Client: What surface of the target does this minibinder cover?

Consultant: The target is the carnitine operon protein CaiE from Gammaproteobacteria. The binder covers its largely hydrophobic N-terminal helix, the loops that follow and a patch near the C-terminus. All structures and outcomes here come from computation, not from measurement.

Client: These are the sequences.

Target: MSYLTAIFYFFFMVITMNTLLRPYLGIYPSINARVFIDPSSVVIGDVRIADDVSIWPLSVLRGDVNYISIGARTNIQDGSVLHVTHKSASNPEGNPLIIGEDVTIGHKVMLHGCTIGNRVLVGMGSIVIDGAIVEDDVILGANSLVTQGKRLESGYLYTGSPAKAIRKLTDAELSHLRYSANNYVEWKNNYLASDNM

Starting binder: STAAERDRALTEATIPVLREIIKAKGKGYLYVLSHNADIVYPKQKRELEQQIAAVDDPDGPEAKELRSILDGTRRAYNAMKEAIRILLAE

In silico complex, binder last:
């Protein structure tokens, strides 16, 4: 019967779906509503993914020795690597990786044990490492380096290796931060609805 | 039986299937299954809706068949999500 066949087919597709969502010490990623994770992306352990997040092809999110937290509508673009800092005597909490809402993480970005606020654009190829704090409403230009423990002040454009404040963001640039995140929510919805998974 | 009774029965039938899976993979695997369901369901729903919209006679047997498939798909999705919620709360 087509009705019962539909039920079986749905369960079969869900149970047999091949993904690279893997545990670490029994902890699986926690994935909220309407999240897109490309099948080629590897997500390991304590990775907490809020609503409408998108994780684009060939990304690595490894929440093994600490946790990763990603706020709503944030996109992690192709080839990015996200990792954390372990707990130790000199750093008892280690450094989790914390990313806020409406963040755009550009292609091939490296994030390691840092804190990124809300409405941030991290330009492609940039590196943000242990203990760095990127406040809300920041644009980090492509191929930039944010060194250990540095704080990027809200409302500024930063660029370079090492990254330096260049100027205040315009109103158009501030609006673009939300616009960018919203675009990726729409684009990942198209992926969720299509056969290209 | 009522629609609610059918949904409850499907949820209750789903739970032992998921228990066997998590016996092998661990309870946290329920998050993976929940994510997979959220990928599979919207895709199947949209595909069926497009097929229904393309049918010449919306009251004909082909349209009725497609709506029955869509209804079964939706109920399976809801039952899996509810079964996962119950098992995670244990």
């Amino acid at each position: 019967m087509s009705y019962l066949t539909a039920i079986f087919y749905f369960f079969f597709m869900v149970i047999t779906m091949n993904t690279l969502l893997r545990p670490y010490l029994g902890i699986y990623p926690s994935i909220n509503a309407r999240v897109f994770i490309d099948p080629s992306s590897v997500v390991i352990g304590d990775v907490r993914i809020a609503d409408d997040v998108s994780i684009w092809p060939l990304s690595v999110l490894r929440g093994d020795v600490n946790y990763i937290s990603i706020g709503a509508r944030t996109n992690i673009q192709d080839g990015s690597v996200l990792h954390v800092t372990h707990k130790s005597a000199s750093n008892p909490e280690g450094n989790p990786l914390i990313i806020g809402e409406d963040v755009t993480i550009g292609h091939k970005v490296m994030l390691h044990g840092c804190t990124i606020g809300n409405r941030v654009l991290v330009g492609m190829g940039s590196i943000v490492i242990d203990g760095a704090i990127v406040e809300d409403d920041v644009i980090l230009g492509a191929n930039s380096l944010v060194t250990q423990g540095k704080r990027l002040e809200s409302g500024y454009l930063y660029t370079g290796s090492p990254a330096k404040a260049i100027r205040k963001l315009t109103d158009a640039e501030l609006s673009h931060l939300r616009y960018s995140a919203n675009n990726y929510v729409e684009w990942k919805n198209n992926y969720l609805a299509s056969d290209n998974m | 039986s009522t629609a609610a009774e059918r949904d409850r029965a499907l949820t209750e039938a789903t739970i032992p299937v998921l228990r066997e899976i998590i016996k092998a993979k661990g309870k946290g695997y329920l998050y993976v299954l929940s994510h997979n369901a959220d990928i599979v369901y919207p895709k199947q729903k949209r595909e069926l809706e497009q097929q229904i919209a393309a049918v010449d006679d919306p009251d004909g047997p082909e349209a009725k068949e497609l709506r029955s498939i869509l209804d079964g798909t939706r109920r399976a999705y809801n039952a899996m999500k509810e079964a996962i919620r119950i098992l995670l709360a244990e």

Where do they meet?

Consultant: Binder helices 1 and 3 meet the target's N-terminal helix, including I7, F10 and F11. Binder helix 2 runs along that helix and reaches target L21, Y28 and I37. Each variant is compared with the parent sequence, meaning the best binder so far.

Client: Do N36V and Y41L together increase binding, decrease it or leave it unchanged?

Consultant: Predicted binding decreases sharply, and the complex can no longer be modelled reliably. In helix 2, binder N36 hydrogen-bonds to the backbone of target V14, while binder Y41 rests against target F10. Valine cannot make that bond and leucine lacks the ring, so either could be responsible.

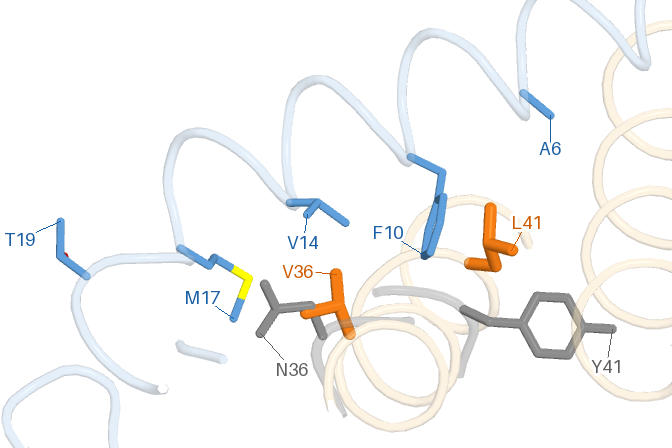
N36V and Y41L near target F10, V14 and M17, with old side chains gray, new ones orange and target residues blue. Only one of the repeated predictions is pictured each time, with dashes for its possible hydrogen bonds; only those that persist from model to model count as bonds in the text.

Client: Is V32F with A76K an upgrade or a downgrade?

Consultant: A predicted downgrade. Binder F32 keeps valine's contacts with target L21 and Y28 and adds R22 and P29. Binder K76, in helix 3, brings a charge to alanine's hydrophobic site among target I7, F10 and F11. Binder L10, T14 and Y41 lose their contacts, suggesting that the added bulk disturbs the fit, though the blame cannot be divided.

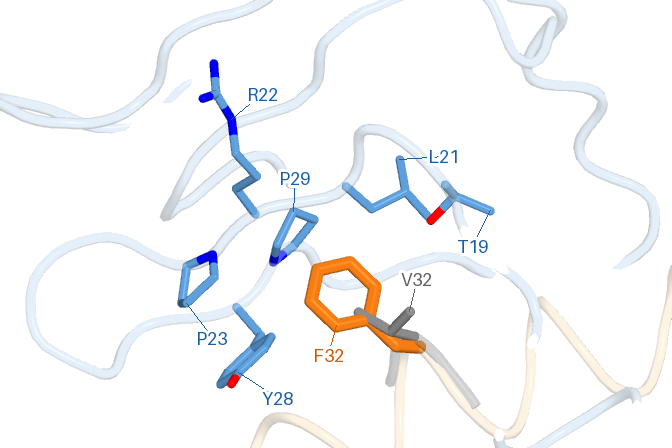
V32F beside target L21, R22, Y28 and P29.

Client: True or false: K43E changes binding very little.

Consultant: True, as predicted. Binder K43 in helix 2 touches target D195, whereas glutamate finds no lasting partner, and binder R46 leaves target A193. Those contacts appear to contribute little.

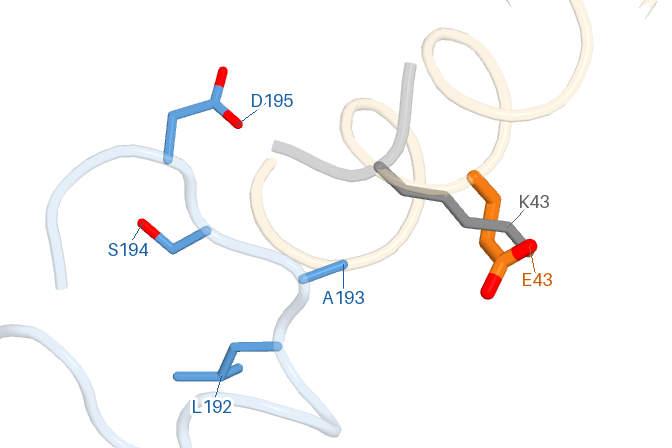
K43E near target A193, S194 and D195.

Client: How would you classify I69L?

Consultant: Predicted binding increases. Leucine in helix 3 touches target S2 and A6, just as isoleucine does, and binder Q44 gains contact with target F10. Leucine generally suits helices better, which may help it settle against these small residues. This variant becomes the parent sequence.

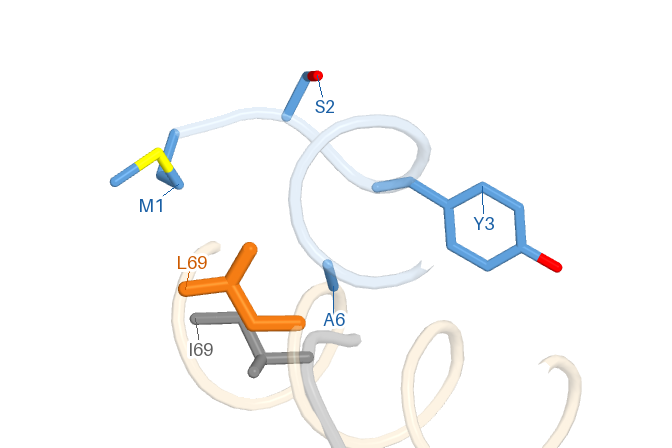
I69L beside target S2, Y3 and A6.

Client: Upgrade or downgrade for V32H?

Consultant: A downgrade in the model. Histidine gives up valine's contacts with target L21 and Y28 for a hydrogen bond to target T19. Binder N36 gains a bond to the target's M17 backbone, but binder Q44 leaves target F10 and binder R46 loses a salt bridge to target D195. The new bonds apparently fail to compensate.

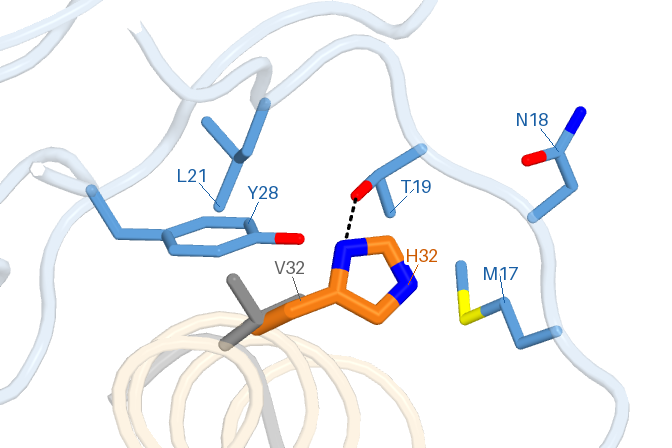
V32H among target T19, L21 and Y28.

Client: True or false: Y29F with H35Y makes little difference.

Consultant: False; predicted binding improves. Both sit in helix 2. Binder F29 lies against target Y28 as tyrosine does. Binder Y35 keeps histidine's contacts with target L21, I31 and I37 and adds a hydrogen bond to the I37 backbone, plausibly through its longer reach. Binder L33 also meets target I15. This pair alone cannot assign credit, and both substitutions join the parent sequence.

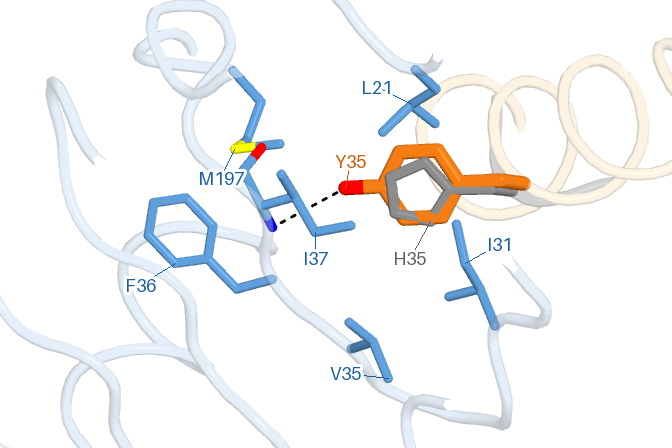
H35Y beside target L21, I31 and I37.

Client: Which way does Y77I move binding?

Consultant: Steeply down in the prediction, with no trustworthy placement of the binder. Binder Y77 in helix 3 lies against target F10. A short, branched isoleucine probably cannot replace that broad aromatic face.

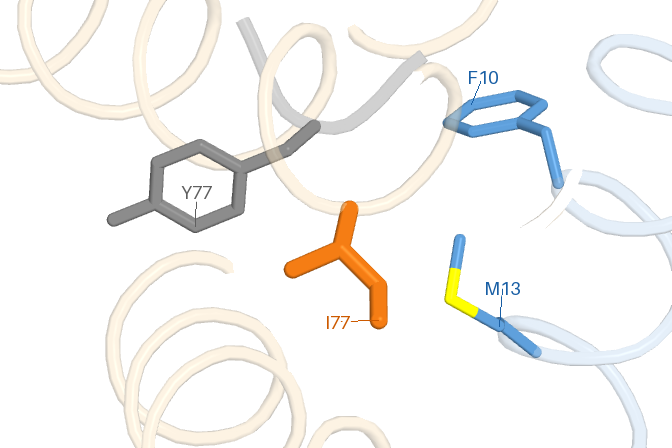
Y77I near target F10 and M13.

Client: Is A37W an upgrade or a downgrade?

Consultant: A large predicted downgrade, and the binding arrangement becomes uncertain. Binder A37 in helix 2 sits against target V14, where there is probably no room for tryptophan.

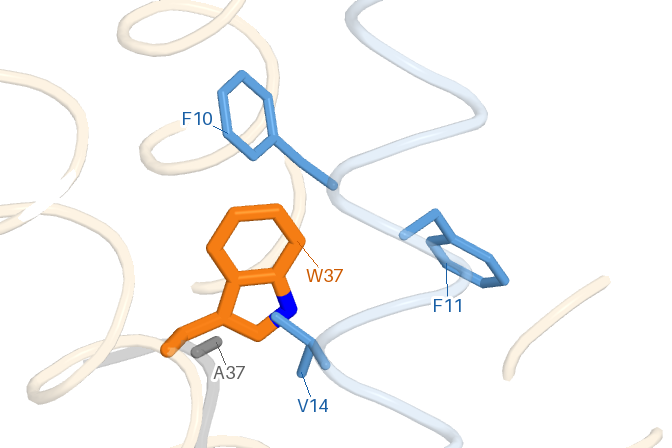
A37W near target F10, F11 and V14.

Client: True or false: L10E with V32T leaves binding much the same.

Consultant: True in the model. In helix 1, binder position 10 trades contact with target I7 for a hydrogen bond to target Y3. Binder T32, similar in shape to valine but polar, only grazes target T19, L21 and Y28. The effects may be small or may cancel, and neither substitution is kept.

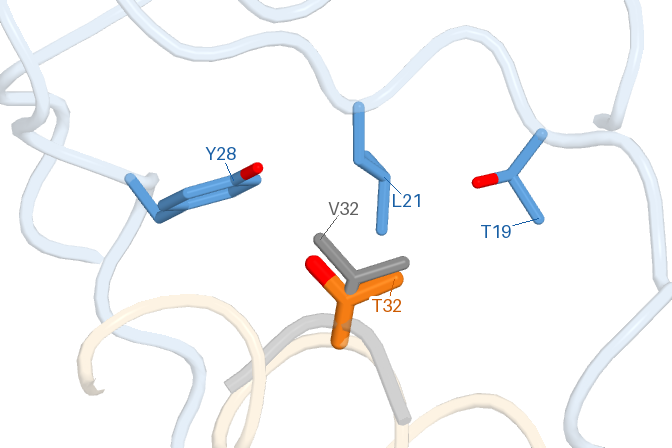
V32T near target T19, L21 and Y28.

Client: Increased, decreased or unchanged with K25I?

Consultant: Greatly decreased, by prediction, and no dependable complex emerges. Binder K25 in helix 1 hydrogen-bonds to target Y28 through its own backbone. Isoleucine has that backbone too, so the contact does not explain the loss.

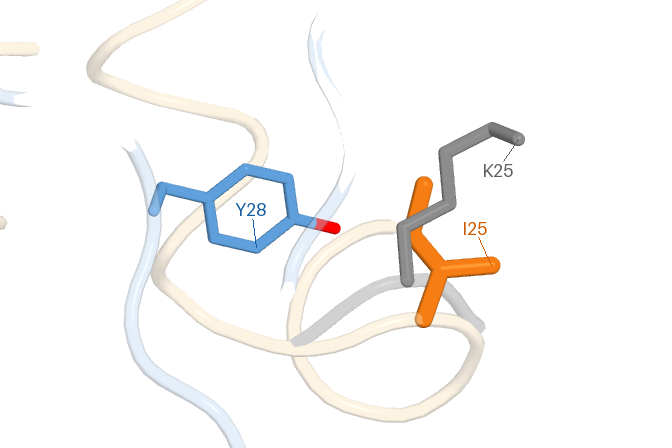
K25I, laid onto the parent sequence's pose, near target Y28.

Client: Are F29M and V40W together an upgrade or a downgrade?

Consultant: A computed downgrade. Binder M29 still touches target Y28. Binder W40, in helix 2, keeps valine's contacts with target F10, M13 and V14 and reaches Y9, but binder Y41 loses target F10 and binder Q44 loses target Y9. Tryptophan may crowd its neighbours, though losing the ring at binder position 29 could also matter.

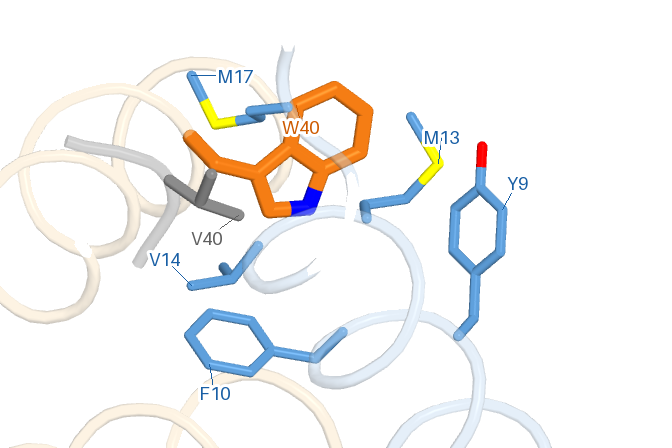
V40W against target Y9, F10, M13 and V14.

Client: True or false: N36F has little effect.

Consultant: False; predicted binding deteriorates. Phenylalanine still touches target V14 and M17 and adds L21, but the hydrogen bond to the V14 backbone disappears, as does binder R46's contact with target A193. Extra hydrophobic contact seems a poor exchange for that bond, which valine also lacks.

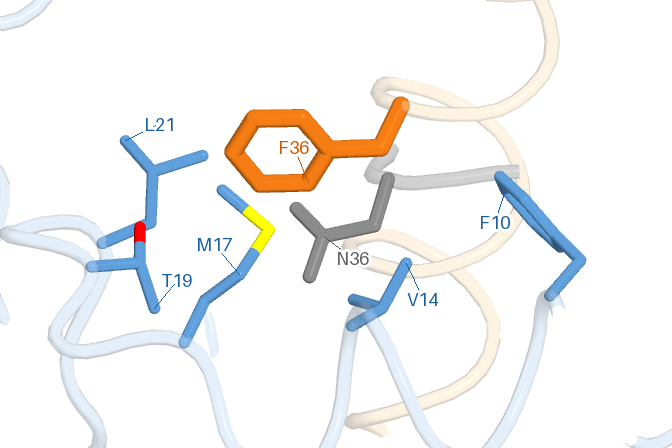
N36F beside target V14, M17 and L21.

Client: How do you classify R75E?

Consultant: Essentially unchanged in the prediction. Arginine and glutamate at this helix 3 position both touch and hydrogen-bond to target Y3. Tyrosine's hydroxyl can donate or accept, which may be why either charge serves.

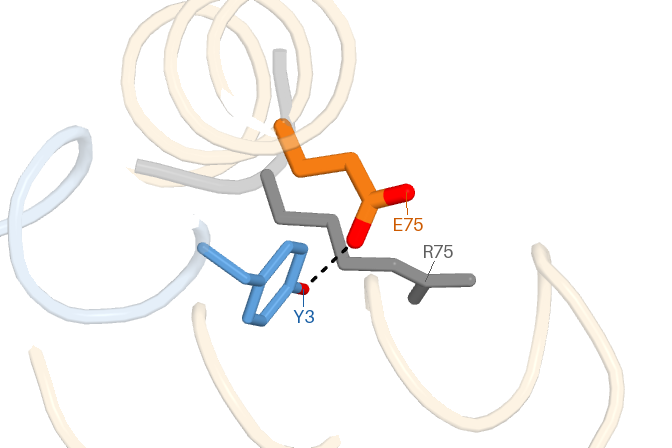
R75E beside target Y3.

Client: Upgrade or downgrade for E65K with L69F?

Consultant: Neither; the model shows a sideways move. Binder position 65 in helix 3 only brushes target S2 with either charge. Binder F69 adds target T5 and Y9 to leucine's S2 and A6, while binder R75 loses its hydrogen bond to target Y3, perhaps offsetting any gain. The parent sequence stands.

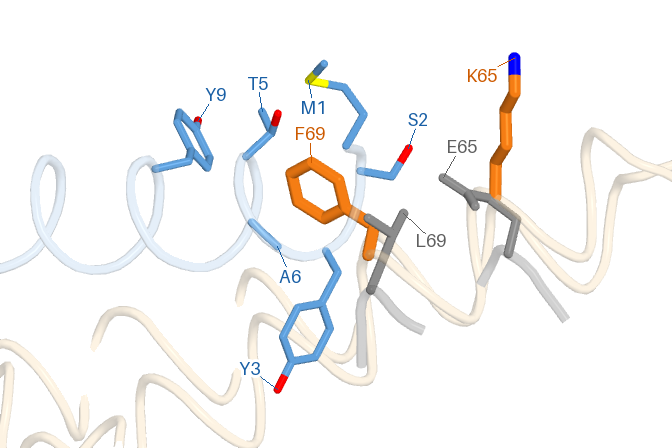
L69F and E65K near target S2, T5, A6 and Y9.

Client: True or false: R6Y hardly changes binding.

Consultant: True, as computed. Binder R6 in helix 1 only skims target Y3, and tyrosine makes no consistent contact. The position seems peripheral.

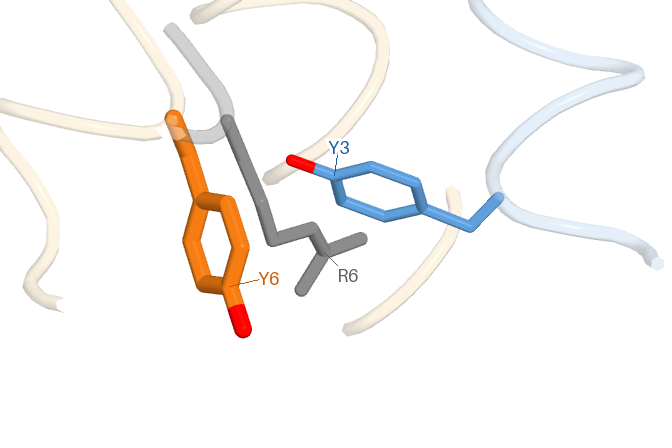
R6Y near target Y3.

Client: Does F29Y raise binding, lower it or leave it alone?

Consultant: Predicted binding stays about the same, so phenylalanine remains. Either ring lies against target Y28. Since reversing Y29F costs nothing evident, H35Y probably supplies the earlier pair's gain.

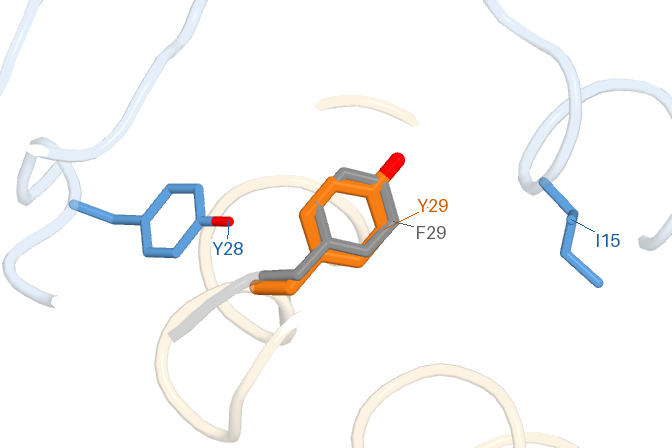
F29Y near target I15 and Y28.

Client: Is V32F on its own an upgrade or a downgrade?

Consultant: A large downgrade in the prediction. In this parent sequence, binder F32 touches target L21 but loses valine's contact with target Y28, and binder R46 leaves target A193. With histidine also faring poorly and threonine tolerated in its pair, the site appears to prefer a compact side chain.

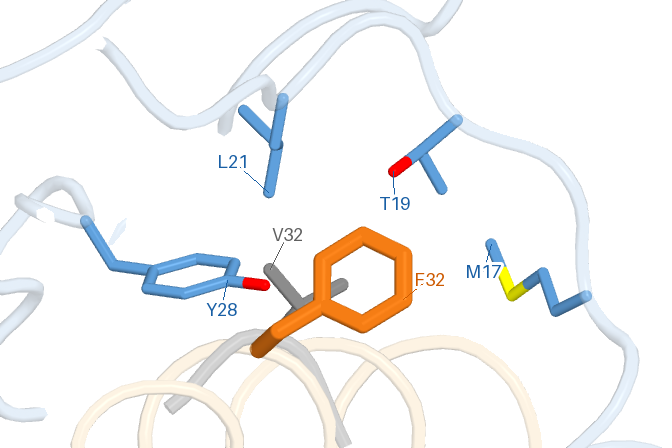
V32F near target L21 and Y28.

Client: True or false: Y31T changes binding very little.

Consultant: False; modelled binding improves. Binder Y31 in helix 2 makes only glancing contact with target P29, whereas threonine hydrogen-bonds to that residue's backbone. A short side chain probably places its hydroxyl better for the exposed carbonyl. The substitution is kept.

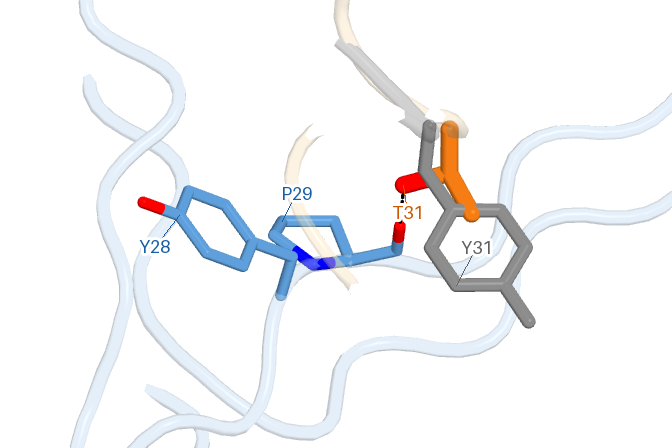
Y31T beside target Y28 and P29.

Client: Which design is best overall?

Consultant: That variant, carrying Y29F, Y31T, H35Y and I69L. It is predicted to bind far better than the starting design, with a confidently modelled interface.

Final binder: STAAERDRALTEATIPVLREIIKAKGKGFLTVLSYNADIVYPKQKRELEQQIAAVDDPDGPEAKELRSLLDGTRRAYNAMKEAIRILLAE

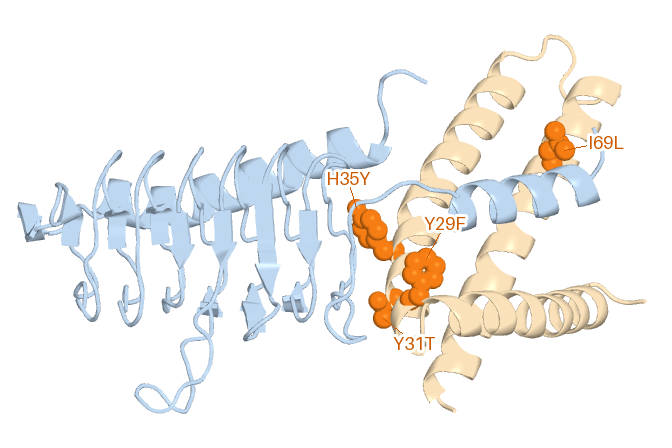
The final complex, with the target pale blue, the binder pale orange and side chains that differ from the start as orange spheres.

Client: What does this target want from a binder?

Consultant: The predictions favor a close hydrophobic fit around target F10, F11 and V14. Binder Y77 supplies an aromatic face and A37 a small side chain. Binder V40, Y41, A76 and M80 complete that surface, though none is tested alone. Leucine suits binder position 69, and either phenylalanine or tyrosine suits 29.

They also favor polar groups that reach the target's backbone: binder N36 to target V14, binder Y35 to target I37 and binder T31 to target P29. Binder K25 is worth keeping, although the reason is unclear, while binder positions 6, 43 and 75 tolerate the substitutions tried.

The predictions argue against large rings at binder positions 32 and 37, and possibly 40, against hydrophobic replacements for N36 or K25, and against removing the ring at 77.